# Mutating a minibinder against a Deinococcus plasmid partitioning protein

The target was a plasmid partitioning protein from Deinococcus: MSDSDAPGGRVGPLVVAVAGLKGGIAKTTTCIHLAGVLADAGQKVLLADGDRIRTSTSWARSGLLPFTVAPVSSLARARDYDVVILDTEGGPDNTELLEFARTADLTLLPTTPDINGLDGAVQTAEILRTGGVTTDKFVCLLTMIRPKGMKEILARKALQDQGITVMTSAVRLSEAFRDAANSAVLVRDLKTDIAQKCWKDYEAVTTELIHRLSQGPEASA

The starting minibinder was: GGTEEEKDREFAKLKVDWSVLKMRSQALLLLLKLLKEGGSGDDKEEMAQVRRRLRRLFREMKRVARRMKAVKGADVRAPFRLVRKFQRQYAAI

In silico complex, binder last:
Amino acid sequence: MSDSDAPGGRVGPLVVAVAGLKGGIAKTTTCIHLAGVLADAGQKVLLADGDRIRTSTSWARSGLLPFTVAPVSSLARARDYDVVILDTEGGPDNTELLEFARTADLTLLPTTPDINGLDGAVQTAEILRTGGVTTDKFVCLLTMIRPKGMKEILARKALQDQGITVMTSAVRLSEAFRDAANSAVLVRDLKTDIAQKCWKDYEAVTTELIHRLSQGPEASA
Amino acid sequence: GGTEEEKDREFAKLKVDWSVLKMRSQALLLLLKLLKEGGSGDDKEEMAQVRRRLRRLFREMKRVARRMKAVKGADVRAPFRLVRKFQRQYAAI
């Protein structure tokens, strides 16, 4: 389907940045699975790997991912895609983080419901805000949540008190994500029931993300 | 002493650092309060970790405020009042 067929057609791809300044927050897993869900839905997706360790690139070596993974230097060809996902690196003085967040239609902040995740998410959000990225342009995604823990509720309260929007959808803690990473596949390719539930978590995240992108700045109020 | 341009750049970075430290301190103070109010005895180690990080944050806030005074002569009375307010909240928890 070409852009010329749509009323008021969009020029260029939808751009989603995925950002975080702390390790162990599921940033790369989120990039990979967001891209996977969108690709399964028929979108042509580029995952631009800006991460210092190139984990997304390593995941793509299987040849089994239904989307393109390339270095951020490949963004010159972004017009060939429906969606670009930016797996960001902070860089010196947060220069890359701010450049990507200013370019993106929305920046997603994966956030574990613990001290490290909360502290990192608040830090990232304040860097974005002071760098001119308005609060309607970024949202936290809770990752690695436990089914019976109160920590998700506490993390939501702490973030919301700071004026930070948090997605309703969240992603569970599961070793299925490690298994998928080790095999360089998506969790939907694993045979276990828990892996399929993990995939459904990212389907819900992606659906909510697209709904937020289709609405104006005050939709989360 | 650096050049005036260098001082302007450093001061701008210090202002961002201050805002980030303030927001982190506020969030962790709320987390500490919520853990105490809703917690069982099993939250003791998590509360201790939050307390340690808050003490570090308060030291860093004071350091940043002093550096802002050193670089551009900034008035630090309000910044130090804020740190004392956070320290009182911390002590009350």
């Amino acid at each position: 389907m070409s852009d010329s067929d749509a009323p008021g057609g969009r020029v260029g791809p939808l751009v989603v940045a995925v950002a975080g300044l702390k390790g162990g927050i599921a940033k790369t897993t989120t990039c990979i699975h967001l891209a996977g869900v969108l690709a399964d839905a028929g979108q042509k997706v580029l995952l631009a790997d800006g991460d210092r360790i190139r984990t997304s690139t390593s995941w793509a070596r299987s040849g089994l991912l239904p989307f393109t993974v390339a270095p951020v230097s490949s963004l010159a060809r972004a017009r060939d895609y429906d969606v670009v996902i930016l797996d960001t690196e902070g860089g010196p003085d947060n220069t890359e983080l701010l450049e990507f967040a200013r370019t993106a239609d929305l920046t997603l902040l994966p956030t574990t419901p613990d001290i490290n995740g909360l502290d990192g998410a608040v830090q990232t959000a304040e860097i974005l805000r002071t760098g001119g990225v308005t609060t309607d342009k970024f949202v936290c995604l809770l990752t690695m949540i436990r089914p019976k823990g109160m920590k998700e509720i506490l993390a939501r309260k702490a973030l919301q008190d700071q004026g930070i929007t948090v997605m309703t959808s969240a992603v569970r803690l599961s070793e299925a994500f490690r298994d998928a990473a080790n095999s360089a596949v998506l969790v939907r390719d694993l045979k276990t029931d828990i892996a399929q539930k993990c995939w459904k978590d990212y389907e819900a995240v992606t659906t909510e993300l697209i709904h937020r992108l289709s609405q104006g700045p005050e939709a989360s109020a | 002493g650096g050049t005036e341009e260098e001082k302007d750049r450093e001061f701008a970075k210090l202002k961002v650092d201050w805002s980030v430290l303030k927001m982190r301190s506020q969030a962790l103070l709320l987390l500490l309060k919520l853990l105490k109010e809703g917690g069982s005895g099993d939250d003791k180690e998590e509360m201790a970790q939050v307390r340690r990080r808050l003490r570090r944050l308060f030291r860093e806030m004071k350091r940043v405020a002093r550096r802002m005074k050193a670089v551009k002569g900034a008035d630090v009375r309000a910044p130090f009042r804020l740190v004392r307010k956070f320290q009182r909240q911390y002590a009350a928890i």

All structures and binding changes described here were predicted by computation, not measured.

Variant 1. The mutations R24N/Q49M were made in the starting design. In binder helix 1, Arg24 had formed a salt bridge with target Asp119 and touched Gln123; in helix 2, Gln49 had rested against target Ile115. There was reason to expect that the pair made binding much weaker. The binder could no longer be placed reliably, perhaps because asparagine lacked the reach and charge for the salt bridge. The starting sequence remained the working design.

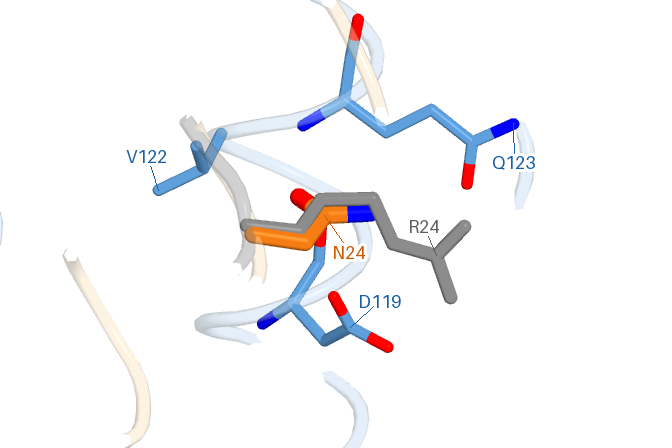
R24N overlaid on the earlier pose, with the old side chain gray, the new one orange, and target Asp119, Val122 and Gln123 blue. These views use one predicted model apiece and draw its polar contacts as dashes; the discussion ignores those that don't recur across predictions.

Variant 2. M23K/G41D changed binder Met23, which had lain against target Glu126 and Gln162, and binder Gly41, which had no lasting target contact. Under these mutations, predicted affinity moved sharply upward, and both entered the working design. Lys23 kept the same partners and approached the like-charged target Arg129, while Asp41 stayed out of steady contact. A polar side chain may have suited the polar surroundings of position 23, but neither mutation could be credited alone.

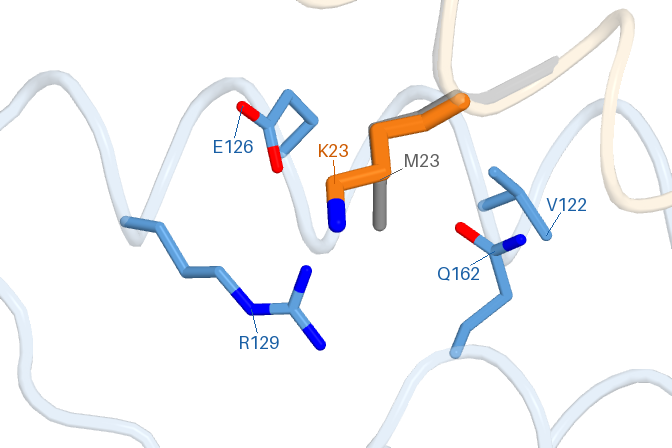
M23K beside target Val122, Glu126, Arg129 and Gln162.

Variant 3. K23E reversed the charge of the binder lysine touching target Glu126 and Gln162. As a result, modelled affinity was gained, and Glu23 was carried forward. It hydrogen-bonded to Gln162, including through the backbone, and binder Asp43 gained a salt bridge with target Lys151. These bonds, with relief from repulsion by target Arg129, may have outweighed the like charge of Glu126.

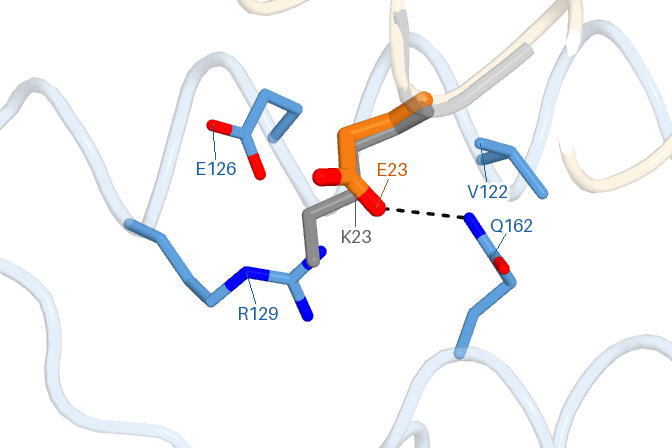
K23E with target Val122, Glu126, Arg129 and Gln162.

Variant 4. L31K/E46V replaced binder Leu31, which had nestled against target Ile115 and Leu118, and binder Glu46, which had paired with target Lys151. Set against the working design, the variant's computed affinity came out far behind. No dependable binding arrangement emerged. Placing a charge on a hydrophobic patch and removing a salt bridge were both plausible causes.

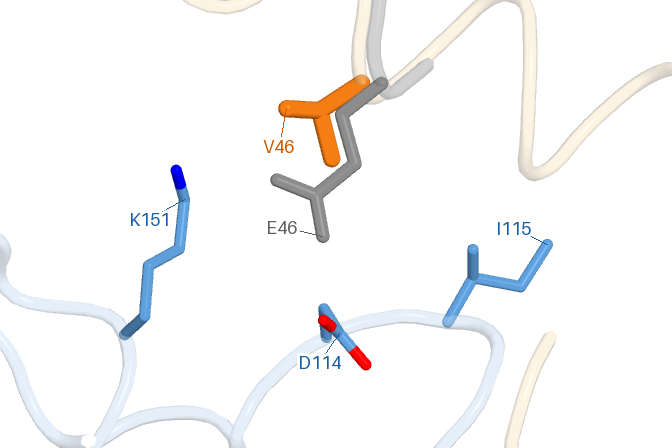
E46V overlaid on the earlier pose, near target Asp114, Ile115 and Lys151.

Variant 5. R24H/A27Y altered binder Arg24, the partner of target Asp119, and binder Ala27, which had sat against target Val122 and Gln162. There was reason to expect much weaker binding, and the binder's placement became uncertain. Histidine probably could not replace the salt bridge, and tyrosine may have been too large for a space occupied by a methyl group.

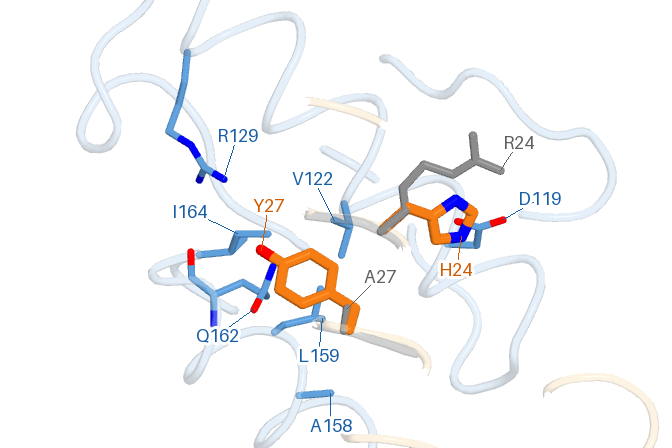
A27Y and R24H overlaid on the earlier pose, among target residues including Asp119, Val122, Ala158 and Gln162.

Variant 6. Q26E put a negative charge on binder residue 26, whose glutamine had only grazed target Gln162. Under this mutation, predicted affinity hardly moved, and the working design kept Gln26. The glutamate made equally faint contact, suggesting that the position was too peripheral for this charge to matter.

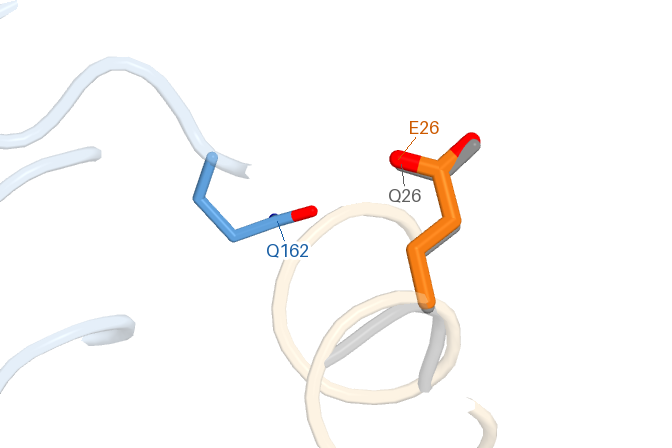
Q26E next to target Gln162.

Variant 7. Q49M was made alone, at a binder glutamine that by now only brushed target Ile115. In the model, affinity was neither appreciably gained nor lost, and the mutation was not kept. Met49 made fuller contact with Ile115 to no evident benefit. Its tolerance here, although in a different background, pointed to R24N as the likelier cause of the loss in variant 1.

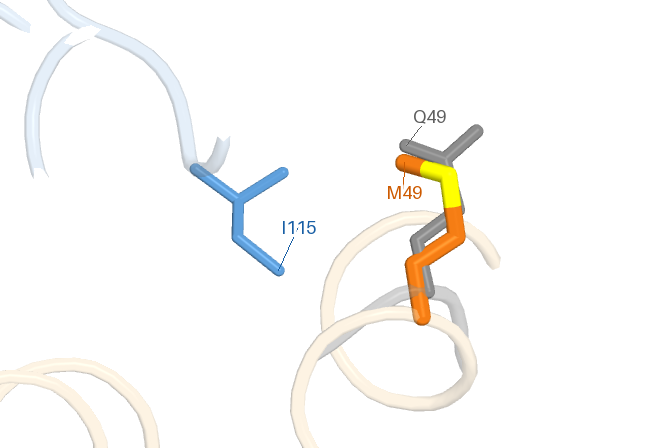
Q49M next to target Ile115.

Variant 8. E23R replaced the binder glutamate that had touched target Glu126 and hydrogen-bonded to Gln162. The variant's predicted affinity came out far behind that of the working design. Arg23 formed a salt bridge with Glu126, but lost the bonds to Gln162 and lay close to target Arg129. Since lysine had been accommodated here, arginine's bulkier end may have mattered in addition to its charge.

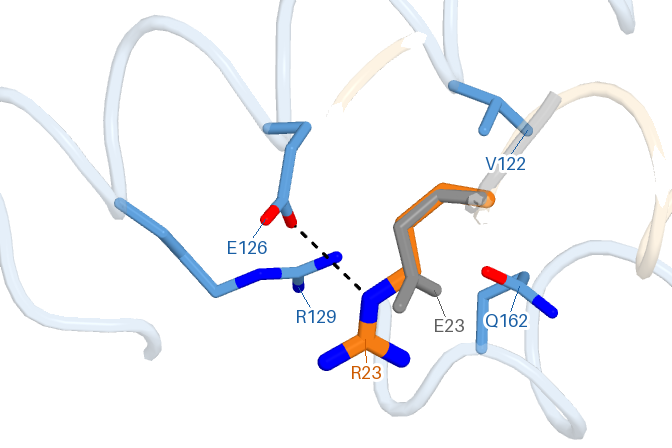
E23R among target Val122, Glu126, Arg129 and Gln162.

Variant 9. E23Y/Q49W put aromatic rings in place of binder Glu23, which had bonded to target Gln162, and binder Gln49, at the fringe of target Ile115. The calculations gave reason to expect much weaker binding. They yielded no trustworthy position for the binder. Either ring might have crowded the interface, and their effects could not be separated.

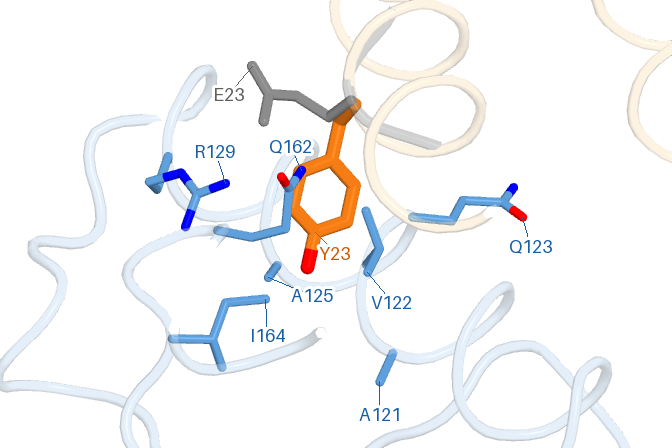
E23Y overlaid on the earlier pose, near target residues including Val122, Ala125, Arg129 and Gln162.

Variant 10. V20H changed binder Val20, which had fitted against target Gln123 and Glu126. Under this single mutation, computed affinity moved steeply downward. The complex was too uncertain for new contacts to be assigned. A compact valine could lie along the carbon portions of those polar side chains, where a larger, more polar ring probably fitted poorly.

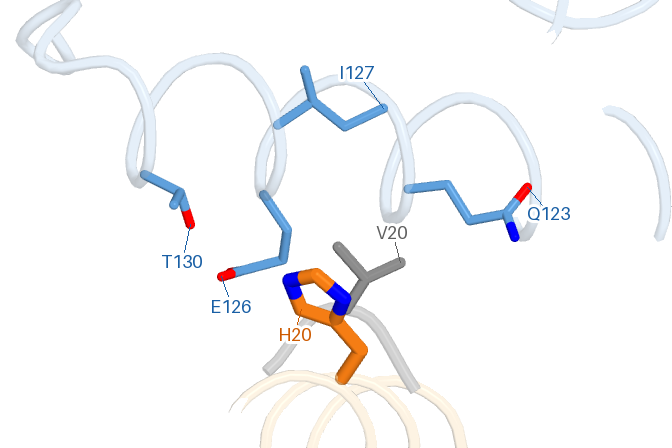
V20H with target Gln123, Glu126, Ile127 and Thr130.

Variant 11. E23H exchanged binder Glu23, the neighbour of target Glu126 and Gln162, for histidine. As a result, much predicted affinity was lost. His23 still touched Glu126 but made no bonds to Gln162. Binder Arg24 settled against target Asp119, while binder Ala27 lost contact with target Val122. The ring may thus have changed how the helix sat, in keeping with the poor showing of arginine and tyrosine here.

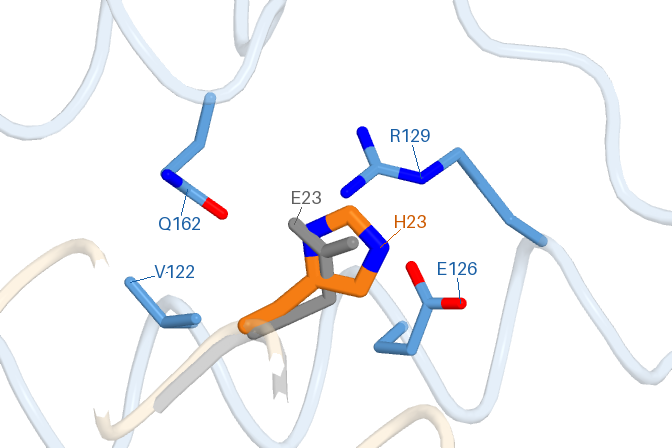
E23H beside target Val122, Glu126, Arg129 and Gln162.

Variant 12. V20K/E46K substituted lysines for binder Val20, which had contacted target Gln123 and Glu126, and binder Glu46, the partner of target Lys151. Against the working design, modelled affinity came out far behind. The binder adopted a different pose in which neither lysine steadily touched the target. Lys20 may have been too long for the original site, and Lys46 would probably have been repelled by Lys151.

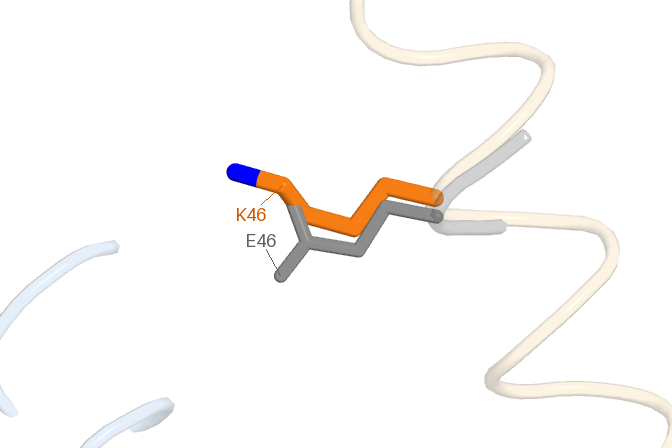
E46K with the earlier binder overlaid on the variant's pose and no target residue within drawing range.

Variant 13. K13E reversed the charge of binder Lys13, which had made only glancing contact with target Asp93. There was reason to expect that binding became neither notably stronger nor weaker, so Lys13 stayed. Glu13 had no persistent target contact, and the original pairing of opposite charges had presumably contributed little.

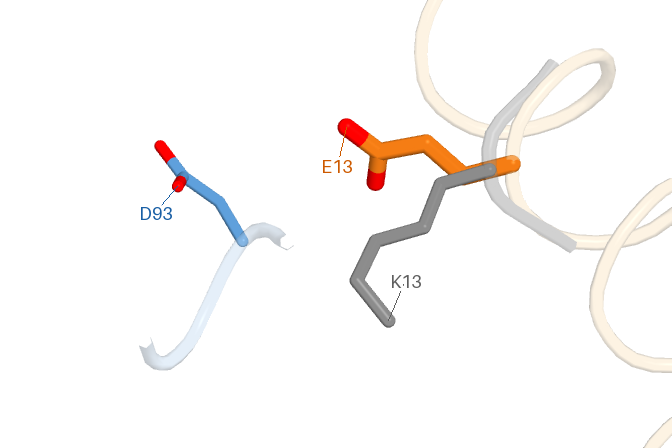
K13E with target Asp93.

Variant 14. S19R/D43S replaced binder Ser19, which had hydrogen-bonded to target Glu126, and binder Asp43, which had paired with target Lys151. Under these mutations, predicted affinity moved far downward. Arg19 formed a salt bridge with Glu126, but Ser43 made no steady contact, and binder Glu23 lost its bonds to target Gln162. The new ion pair apparently failed to offset the other changes, though either mutation could have been responsible.

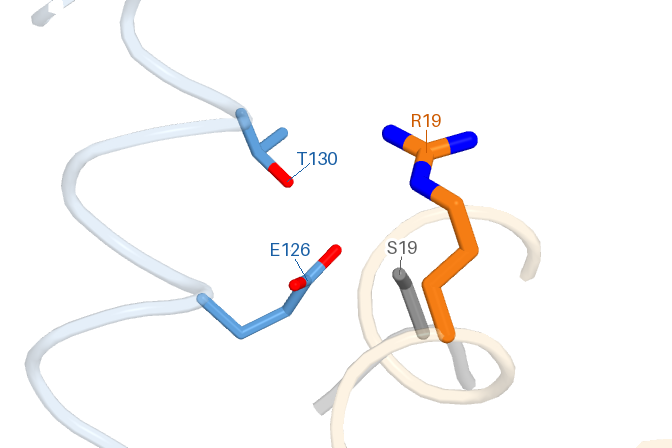
S19R near target Glu126 and Thr130.

Variant 15. L31F changed the binder leucine that had lain against target Ile115 and Leu118. As a result, computed affinity was gained, and Phe31 joined the working design. The ring touched target Asp114, Leu118 and Leu154. Binder Leu28 also reached Leu118, and binder Glu46 came against Asp114 despite their like charges. The larger nonpolar side chain probably covered this mostly hydrophobic patch more fully.

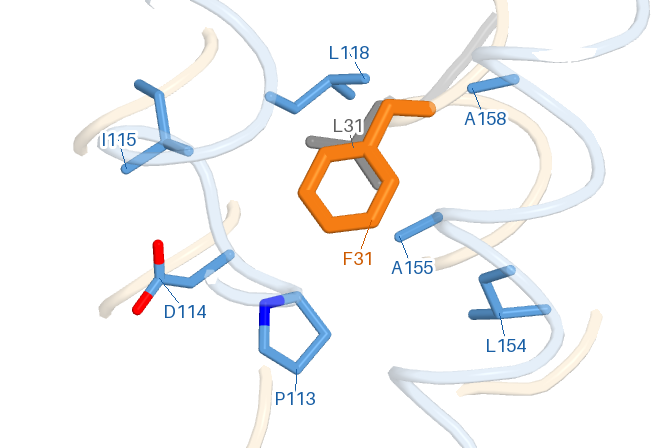
L31F among target residues including Asp114, Ile115, Leu118 and Leu154.

Variant 16. E23A/V50A shortened binder Glu23, which now touched target Glu126 without bonding to Gln162, and binder Val50, which had rested on target Ile115. Set against the working design, predicted affinity came out about even, and neither mutation was kept. Both alanines retained those contacts, binder Leu28 and Phe31 reached Ile115, and Phe31 also met target Ala155. Glutamate therefore seemed dispensable in this background, although the added packing could have masked a cost.

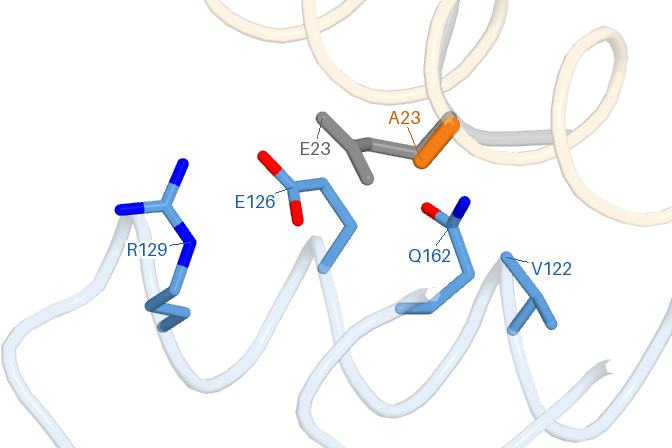
E23A with target Val122, Glu126, Arg129 and Gln162.

The best design overall was variant 15, which carried M23E/L31F/G41D and was predicted to bind much more strongly than the start, through a confidently modelled interface: GGTEEEKDREFAKLKVDWSVLKERSQALLLFLKLLKEGGSDDDKEEMAQVRRRLRRLFREMKRVARRMKAVKGADVRAPFRLVRKFQRQYAAI

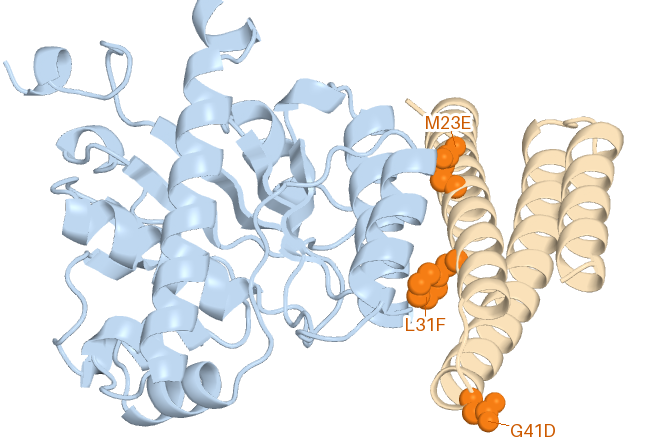
The final complex, with the target pale blue, the binder pale orange and the side chains that differ from the start as orange spheres.

The predictions favored a binder whose first helix laid nonpolar side chains of graded size along the target. Compact Val20 suited target Gln123 and Glu126, small Ala27 sat against target Val122, and aromatic Phe31 spanned target Leu118 and Leu154. Binder Val16 and the leucines at 28, 30, 34 and 35 extended this face, though they were never varied.

The favored polar contacts joined binder Ser19 to target Glu126, binder Arg24 and Arg53 to target Asp119, and binder Asp43 and Glu46 to target Lys151. At binder position 23, glutamate was preferred to lysine, and alanine was tolerated alongside V50A. Binder positions 13, 26 and 49 each accepted a substitution with little predicted effect.

The models argued against arginine or rings at 23 and larger polar residues at 20. On the less direct evidence of paired mutations, they also disfavored bulk at 19 or 27, positive charge at 31, and removal of the charges at 24, 43 or 46. Neither variant that added a salt bridge to target Glu126 improved predicted binding, which suggested that fit and the existing ion pairs mattered more than matching that charge.